# A three-helix minibinder on a Gammaproteobacterial DUF1579 protein, replacement by replacement

The target is a DUF1579 domain-containing protein from Gammaproteobacteria, and the sequence shown may be one domain of it. The binder is a 73-residue helical minibinder.

Target sequence: MSTTPASADDPKTPPTRPVPCSAAEHRQFDFWLGEWQVFDPAGKSVGQSRIESVLNGCVLAEHWTSGGNPPGAGDGKSFNLYNAQTGQWEQFWVDAQGTRLVLNGNFAAGSMVLSGQQPKPDAKTGIAQRERITWTPNADGSVRQLWESSVDDGKTWTIAFDGQYRRKAKP

Starting binder sequence: MANLSPEEKEKIRKLERVMKRLKDEGVLAGSIGQINRLAIQARAGIISYEELKRKLMAYAGLTEEEVEKLIAE

Predicted complex (target, then binder):
Amino acid sequence: MSTTPASADDPKTPPTRPVPCSAAEHRQFDFWLGEWQVFDPAGKSVGQSRIESVLNGCVLAEHWTSGGNPPGAGDGKSFNLYNAQTGQWEQFWVDAQGTRLVLNGNFAAGSMVLSGQQPKPDAKTGIAQRERITWTPNADGSVRQLWESSVDDGKTWTIAFDGQYRRKAKP
Amino acid sequence: MANLSPEEKEKIRKLERVMKRLKDEGVLAGSIGQINRLAIQARAGIISYEELKRKLMAYAGLTEEEVEKLIAE
């Protein structure tokens, strides 16, 4: 007659399942999570953003609300994820004017740098159009978002937007 | 401004002055990034003046008549 052994290793310990999106790379954009008031370089408020962790921490969801008139015309949303299959971060942005931006890249040297080549708007010119956005977390908890655009395939870059994210006070 | 007539270049410059006024007045606010991106494309000849104007109208909530009045000032 065999008795059932009892130990720290007995079968009552549940099997360990992989935790989705647990590798350190999935946390590289967490500095952007939160509720933000956003300012231009002159210190004027230009909008608000809510960045939340969704889908088991696999995705950051951005909800951008532009200031100004008319309400809603400048609003947009994005999903952001670390794609472990490619080793890159990806962003899919859409907005209230039907704009779509698809970006990918990595966190390096203290900043998240995402870029993408957009579809050519005029096949006759053959001009490659690129966007590049850099998020830099600052020691005071603020985040700088620098958006640059190139119409010469990355040879030169012009600033489209330079924004300072400041955390909203919690109610 | 590649591949643009002098007349089209001047139209874009005038529209960019309107864009700056609207930015300074807070109308464009956070839409300024998208409008600046489109202005960059228009100066490069990738999109037309008319396309830039239509987008400005949408982001600023202005009619064509209102934009044309601002351009004329």

The site is mostly β-strand, bordered by loops. Target residues V46, W64, W93, W147 and F161 give it a greasy, aromatic character, while D40, K44, D95, Q129 and E131 add charge and polarity. In the starting design, the binder's second helix lay across the strands. Its N-terminal end met target V46, G67 and N69, its middle met W147, E131 and Q129, and its far end, with the loop after it, met I127 and V151.

All of this was computed: the structures are predictions, the outcomes are judged from those predicted interfaces, and nothing was measured. Whether any of these designs really binds is unknown. Each round's replacements were made on the best design so far, called the reference.

## 1. D24S, V27N, Q34E and R37G

Under D24S, V27N, Q34E and R37G together, the interface with the target was predicted to become much weaker, so the starting design remained the reference. D24, at the end of helix 1, had made a backbone H-bond to target K44, and V27, in the following loop, a backbone pair with target N69. On helix 2, Q34 lay against W147, and R37 covered W147 while forming a salt bridge with E131. In the variant the binder could no longer be placed reliably. Glycine has no side chain to replace arginine's charge, which may have contributed, but the four changes cannot be separated.

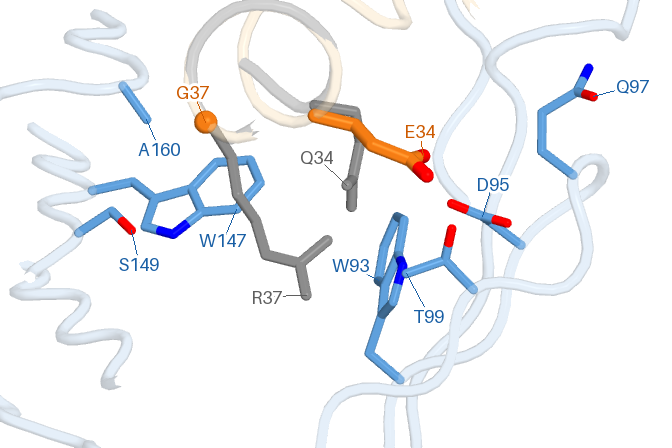
Binder replacements R37G and Q34E, modelled on the earlier pose, with old side chains in gray, new ones in orange and target residues including W147, W93 and D95 in blue. These views use one predicted model apiece and draw its polar contacts as dashes; the description keeps to bonds found in a majority of the models.

## 2. G33K, R37S, Q41L and G61Y

Status of G33K, R37S, Q41L and G61Y: predicted affinity fell far below the reference, which stayed in place. R37 again lost its charge, this time to a short serine. One turn along helix 2, Q41 had hydrogen-bonded to target Q129, which leucine's side chain cannot do. G33 had lain close to W147, A160 and F161 with little real contact, and G61, in a loop near helix 3, had been similarly close to N69 and P70. No dependable placement came out of the prediction. Loss of polar partners for E131 and Q129 is a plausible cause, though the two bulky substitutions for glycine could matter as much.

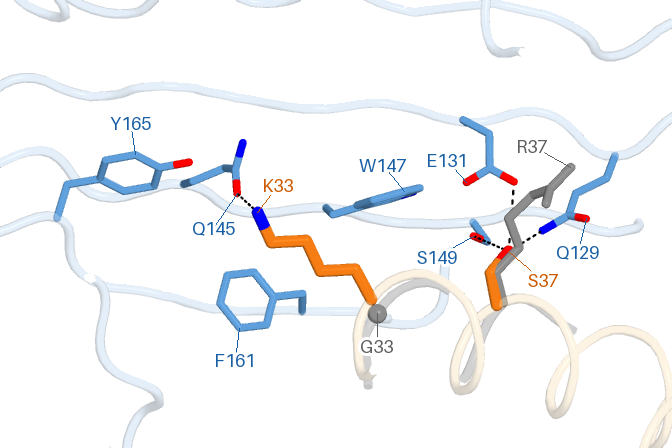
Binder replacements R37S and G33K, with target residues including Q129, E131, W147 and F161.

## 3. S31L and Y59N

Scored S31L with Y59N. Predicted verdict: a large loss, and the reference did not change. S31, early in helix 2, made only slight contact with target S66 and G74. Y59, on helix 3, lay over G74 and Q97. The variant had no trustworthy pose, so its new contacts cannot be read. Asparagine is smaller than tyrosine and lacks its aromatic ring, which may have cost cover over Q97, but S31L was not tested separately.

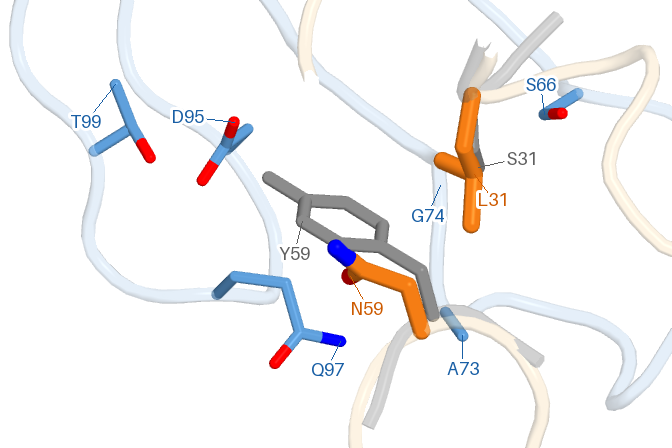
Binder replacements Y59N and S31L, modelled on the earlier pose, with target residues including S66, G74, D95 and Q97.

## 4. A29F and I46L

With A29F and I46L on board, the binder's engagement with the target was predicted to be preserved, at about the same level; the pair was not carried forward. Residue 29, at the start of helix 2, touched target V46 and G67 both as alanine and as phenylalanine. Residue 46, in the loop after helix 2, kept I127 and V151 and added Q129. Isoleucine and leucine are similar in size and both nonpolar, which probably explains why this part of the contact survived.

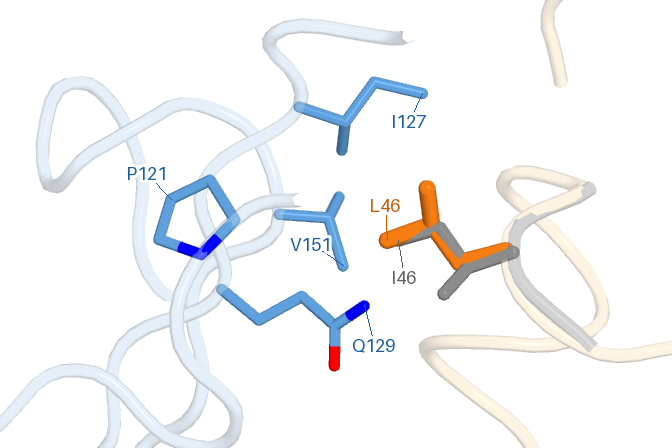
Binder replacement I46L, with target residues P121, I127, Q129 and V151.

## 5. I35L

Record for I35L. Predicted outcome: a plain gain of affinity, and the variant became the reference. Residue 35 is on helix 2 but had no steady contact with the target, before or after. The interface therefore does not explain the gain. An effect on the binder's own packing is possible, but the contacts do not show one.

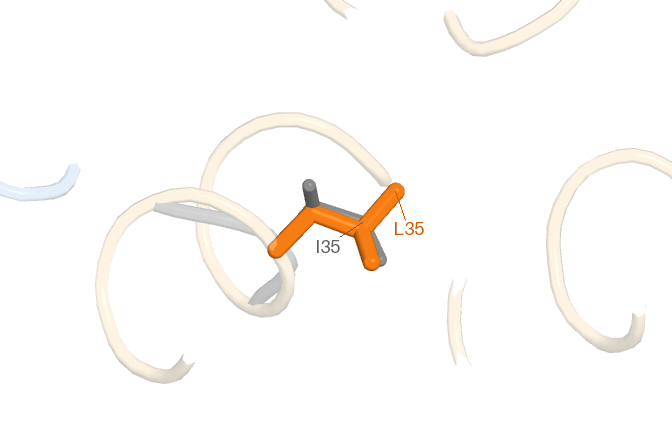
Binder replacement I35L, with no target residue close enough to be drawn.

## 6. K23Y and L52F

Under K23Y and L52F, the interface with the target was predicted to become stronger, and both were carried forward. K23, near the end of helix 1, had held target D40 through a salt bridge. Y23 hydrogen-bonded to D40 instead, lay against K44 and V46, and made a backbone H-bond to K44 as the one from D24 disappeared. Elsewhere, S31 and Y59 gained H-bonds to N69. Tyrosine can combine polar and nonpolar contact, which may suit this mixed patch. L52F, on helix 3, had no steady target contact, and its share of the gain is unknown.

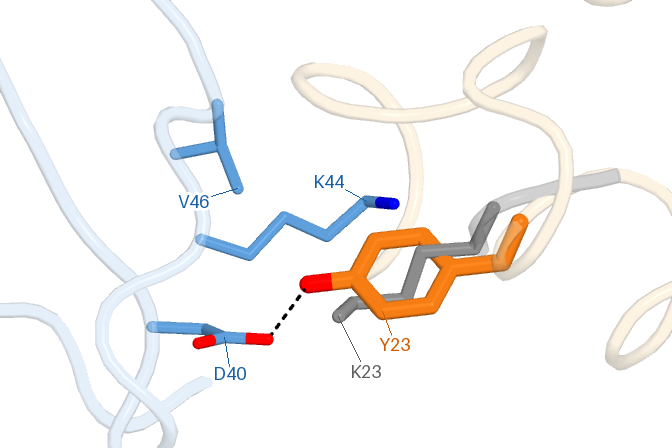
Binder replacement K23Y, with target residues D40, K44 and V46.

## 7. G30E and I46N

Status of G30E and I46N: predicted affinity was far lower than the reference's, and neither was kept. G30, near the start of helix 2, ran close to the target, with backbone H-bonds to V46, S66 and G67. I46 lay against I127, Q129 and V151. With both replaced, no pose could be relied on. Glutamate puts a charged side chain where there had been none, and asparagine puts a polar one among nonpolar neighbors; either could be responsible.

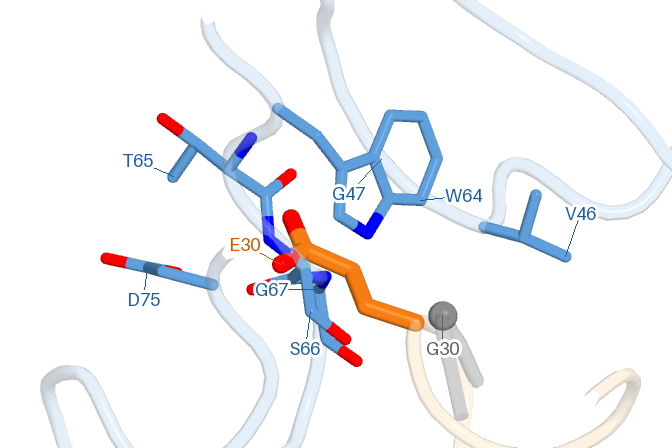
Binder replacement G30E, modelled on the earlier pose, with target residues including V46, W64, S66 and G67.

## 8. G26Q, V27I, A29L and L35M

Scored G26Q, V27I, A29L and L35M. Predicted verdict: a plain gain, and all four entered the reference. In the loop before helix 2, Q26 hydrogen-bonded to target K44 and made a backbone pair with N69, where G26 had offered little. I27 rested against N69, whose backbone pairing passed to L28. L29 kept V46 and G67 and reached G68. M35 still had no steady target contact. The larger side chains probably cover more of the target here, but the credit cannot be divided among the four.

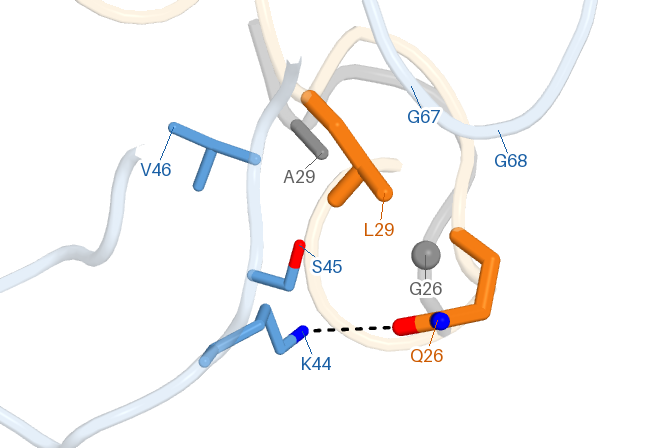
Binder replacements A29L and G26Q, with target residues K44, S45, V46, G67 and G68.

## 9. L29V

With L29V alone, the binder's engagement with the target was predicted to be impaired, and L29 stayed. V29 still met target V46 and G67 but lost G68. Contacts nearby also changed: Y23 lost its backbone H-bond to K44, and Q26 lost its backbone pair with N69, while G30 and K55 gained H-bonds to G67 and Q97. As a single replacement, this gives a clean comparison: valine's smaller side chain probably fills the space less well.

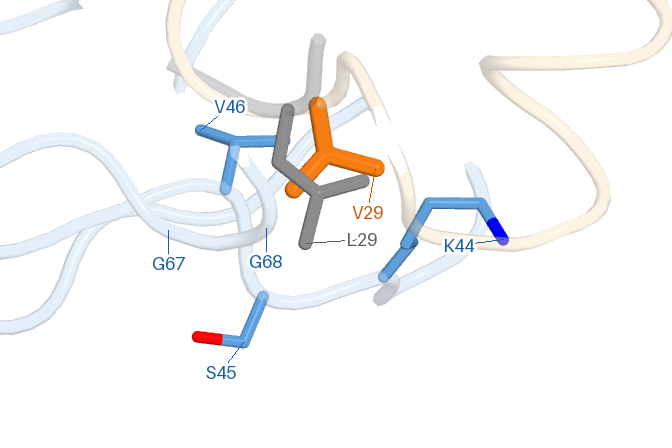
Binder replacement L29V, with target residues K44, S45, V46, G67 and G68.

## 10. L29A, Q41S, I46A and A58L

Record for L29A, Q41S, I46A and A58L. Predicted outcome: a large loss of affinity, with the reference unchanged. The binder moved to a different pose, and none of the four positions kept a steady target contact. Before, L29 had covered V46, G67 and G68; Q41 had bonded to Q129; I46 had met I127, Q129 and V151; and A58, on helix 3, had touched Q97. Trimming two large nonpolar side chains to alanine may have loosened both ends of helix 2, though the other changes could have contributed.

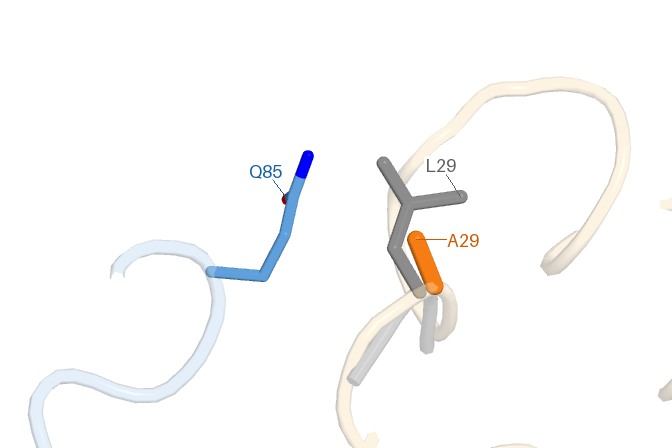
Binder replacement L29A, with the old binder laid onto the new pose and target residue Q85 drawn.

## 11. I27F and I46K

Under I27F and I46K, the interface with the target was predicted to become far weaker, and the reference held. I27 had rested against target N69, and I46 against I127, Q129 and V151. The new binder had no dependable placement. A positive charge beside I127 and V151 is a likely problem, but this round alone cannot separate it from I27F.

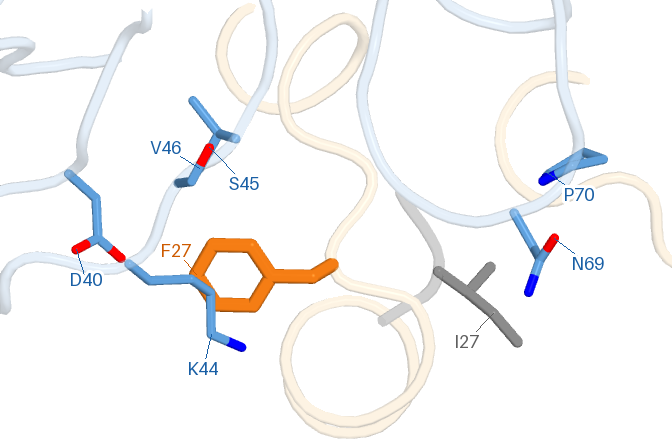
Binder replacement I27F, modelled on the earlier pose, with target residues including K44, V46, N69 and P70.

## 12. Y23S, D24S, S31T and I46E

Status of Y23S, D24S, S31T and I46E: predicted affinity dropped far below the reference, which was retained. Y23 had joined D40, K44 and V46 at one edge of the site, and I46 had covered I127, Q129 and V151 at the other. D24 and S31 had contributed little. The prediction gave no reliable pose. Serine cannot match tyrosine's aromatic surface, and glutamate brings charge to a largely nonpolar spot, so either end may have failed.

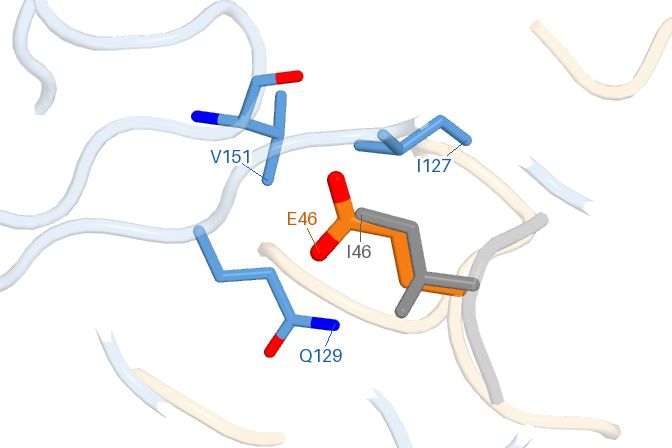
Binder replacement I46E, modelled on the earlier pose, with target residues I127, Q129 and V151.

## 13. G33D and I46T

Scored G33D with I46T. Predicted verdict: a plain loss, so neither was adopted. D33 now lay against target W147 and F161, which G33 had scarcely met. T46 gave up the contacts with I127 and V151 for an H-bond to Q129. R37 regained its salt bridge with E131, yet the design still ranked lower. An acid beside two aromatics, or the lost nonpolar contact at 46, could account for it.

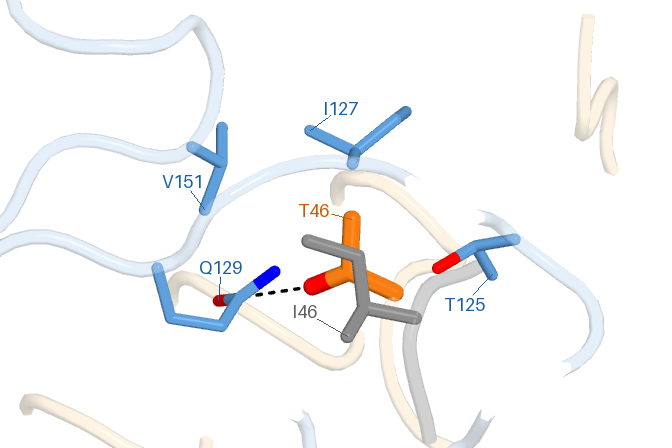
Binder replacement I46T, with target residues T125, I127, Q129 and V151.

## 14. G30N and A58N

With G30N and A58N, the binder's engagement with the target was predicted to be badly impaired, and the reference stood. G30's backbone H-bonds to V46, W64 and S66 gave way to an H-bond between N30 and S66. N58 made weaker contact with Q97 than A58 had. The loop's links to N69, through Q26, I27 and L28, also vanished. Asparagine's added bulk may have disturbed the close backbone approach at 30, but A58N came with it.

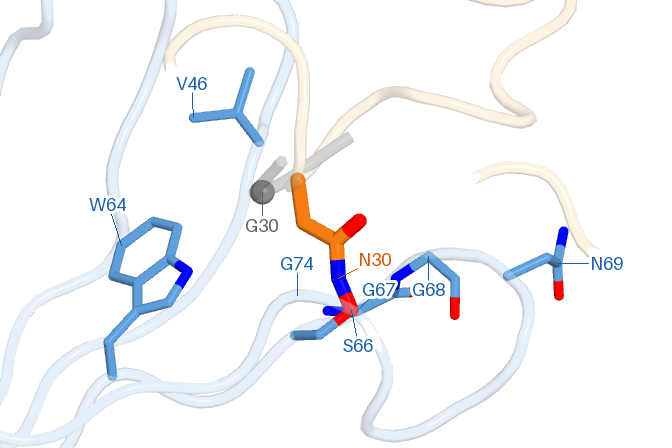
Binder replacement G30N, with target residues including V46, W64, S66 and N69.

## 15. I27F, L28F, I40L and A44T

Record for I27F, L28F, I40L and A44T. Predicted outcome: about the same affinity, so the reference was not replaced. F27 still met target N69, and F28 kept the backbone pair with it. On helix 2, L40 moved from T158 to S149 and V151, and T44 stayed on V151. R37 regained its salt bridge with E131, while A58 lost Q97. The nonpolar replacements at 27, 28 and 40 kept the character of the originals, which probably helped to hold the interface.

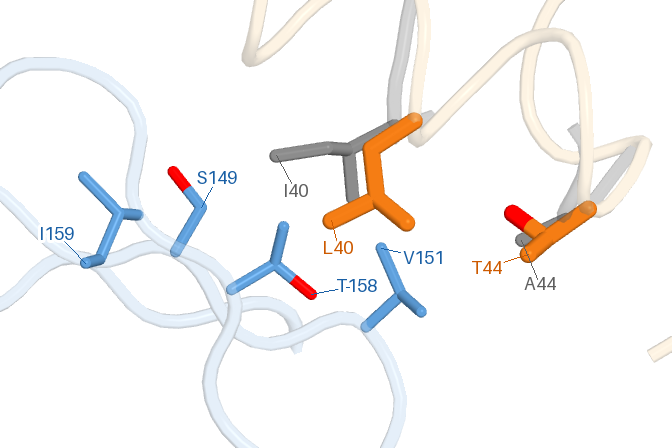
Binder replacements I40L and A44T, with target residues S149, V151, T158 and I159.

## 16. Q26E, L29V, R37F and I46L

Under Q26E, L29V, R37F and I46L, the interface with the target was predicted to become much weaker, and the reference was kept. E26 formed a salt bridge with target K44 but lost the backbone pair with N69. V29 again lost G68. F37 kept E131 and W147 and added Q118 and Q129. L46 kept I127 but exchanged Q129 and V151 for P121. L29V had already looked unfavorable alone and may have contributed; the contacts do not fully explain so large a drop.

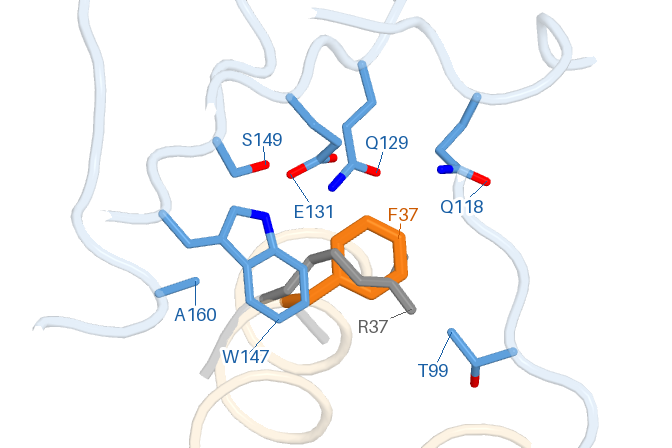
Binder replacement R37F, with target residues including Q118, Q129, E131 and W147.

## The best design

The best design was the one reached in round 8. It carries K23Y, G26Q, V27I, A29L, I35M and L52F relative to the start, and is predicted to be far better than it.

Final binder sequence: MANLSPEEKEKIRKLERVMKRLYDEQILLGSIGQMNRLAIQARAGIISYEEFKRKLMAYAGLTEEEVEKLIAE

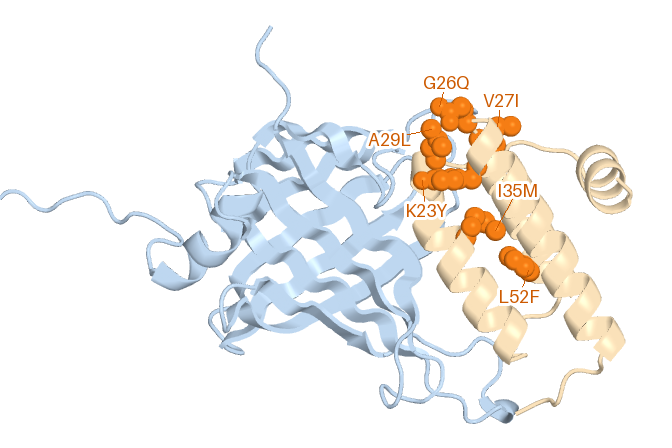
The whole final complex, with the target in pale blue, the binder in pale orange and the side chains that differ from the start as orange spheres.

## What this target wants from a binder

The predictions favor a binder whose second helix lies across the strands, anchored at both ends. At binder position 29, they favor a large nonpolar side chain against target V46, G67 and G68. Leucine did better than valine in the one direct test, and the alanine variant fell in a mixed round.

At 46, isoleucine suits the patch of I127, Q129 and V151. Leucine held up in one combination but not in another, while asparagine, alanine, lysine, glutamate and threonine all appeared in losing sets. Polar or charged groups are best avoided there, although none was tested alone.

Position 30 seems to want glycine, which lets the backbone reach V46, W64 and S66; both larger replacements came in rounds with large losses. Tyrosine at 23 and glutamine at 26 belong to favored combinations and address D40 and K44. Isoleucine at 27 rests on N69, and phenylalanine there was tolerated once.

In the middle of the helix, keeping R37 near E131 and W147 and Q41 on Q129 is the cautious choice, since every replacement of either came in a losing set. The same goes for Y59, which meets D95, Q97 and T99 from helix 3. Finally, I35L improved the prediction without touching the target, a reminder that contacts alone do not explain every gain.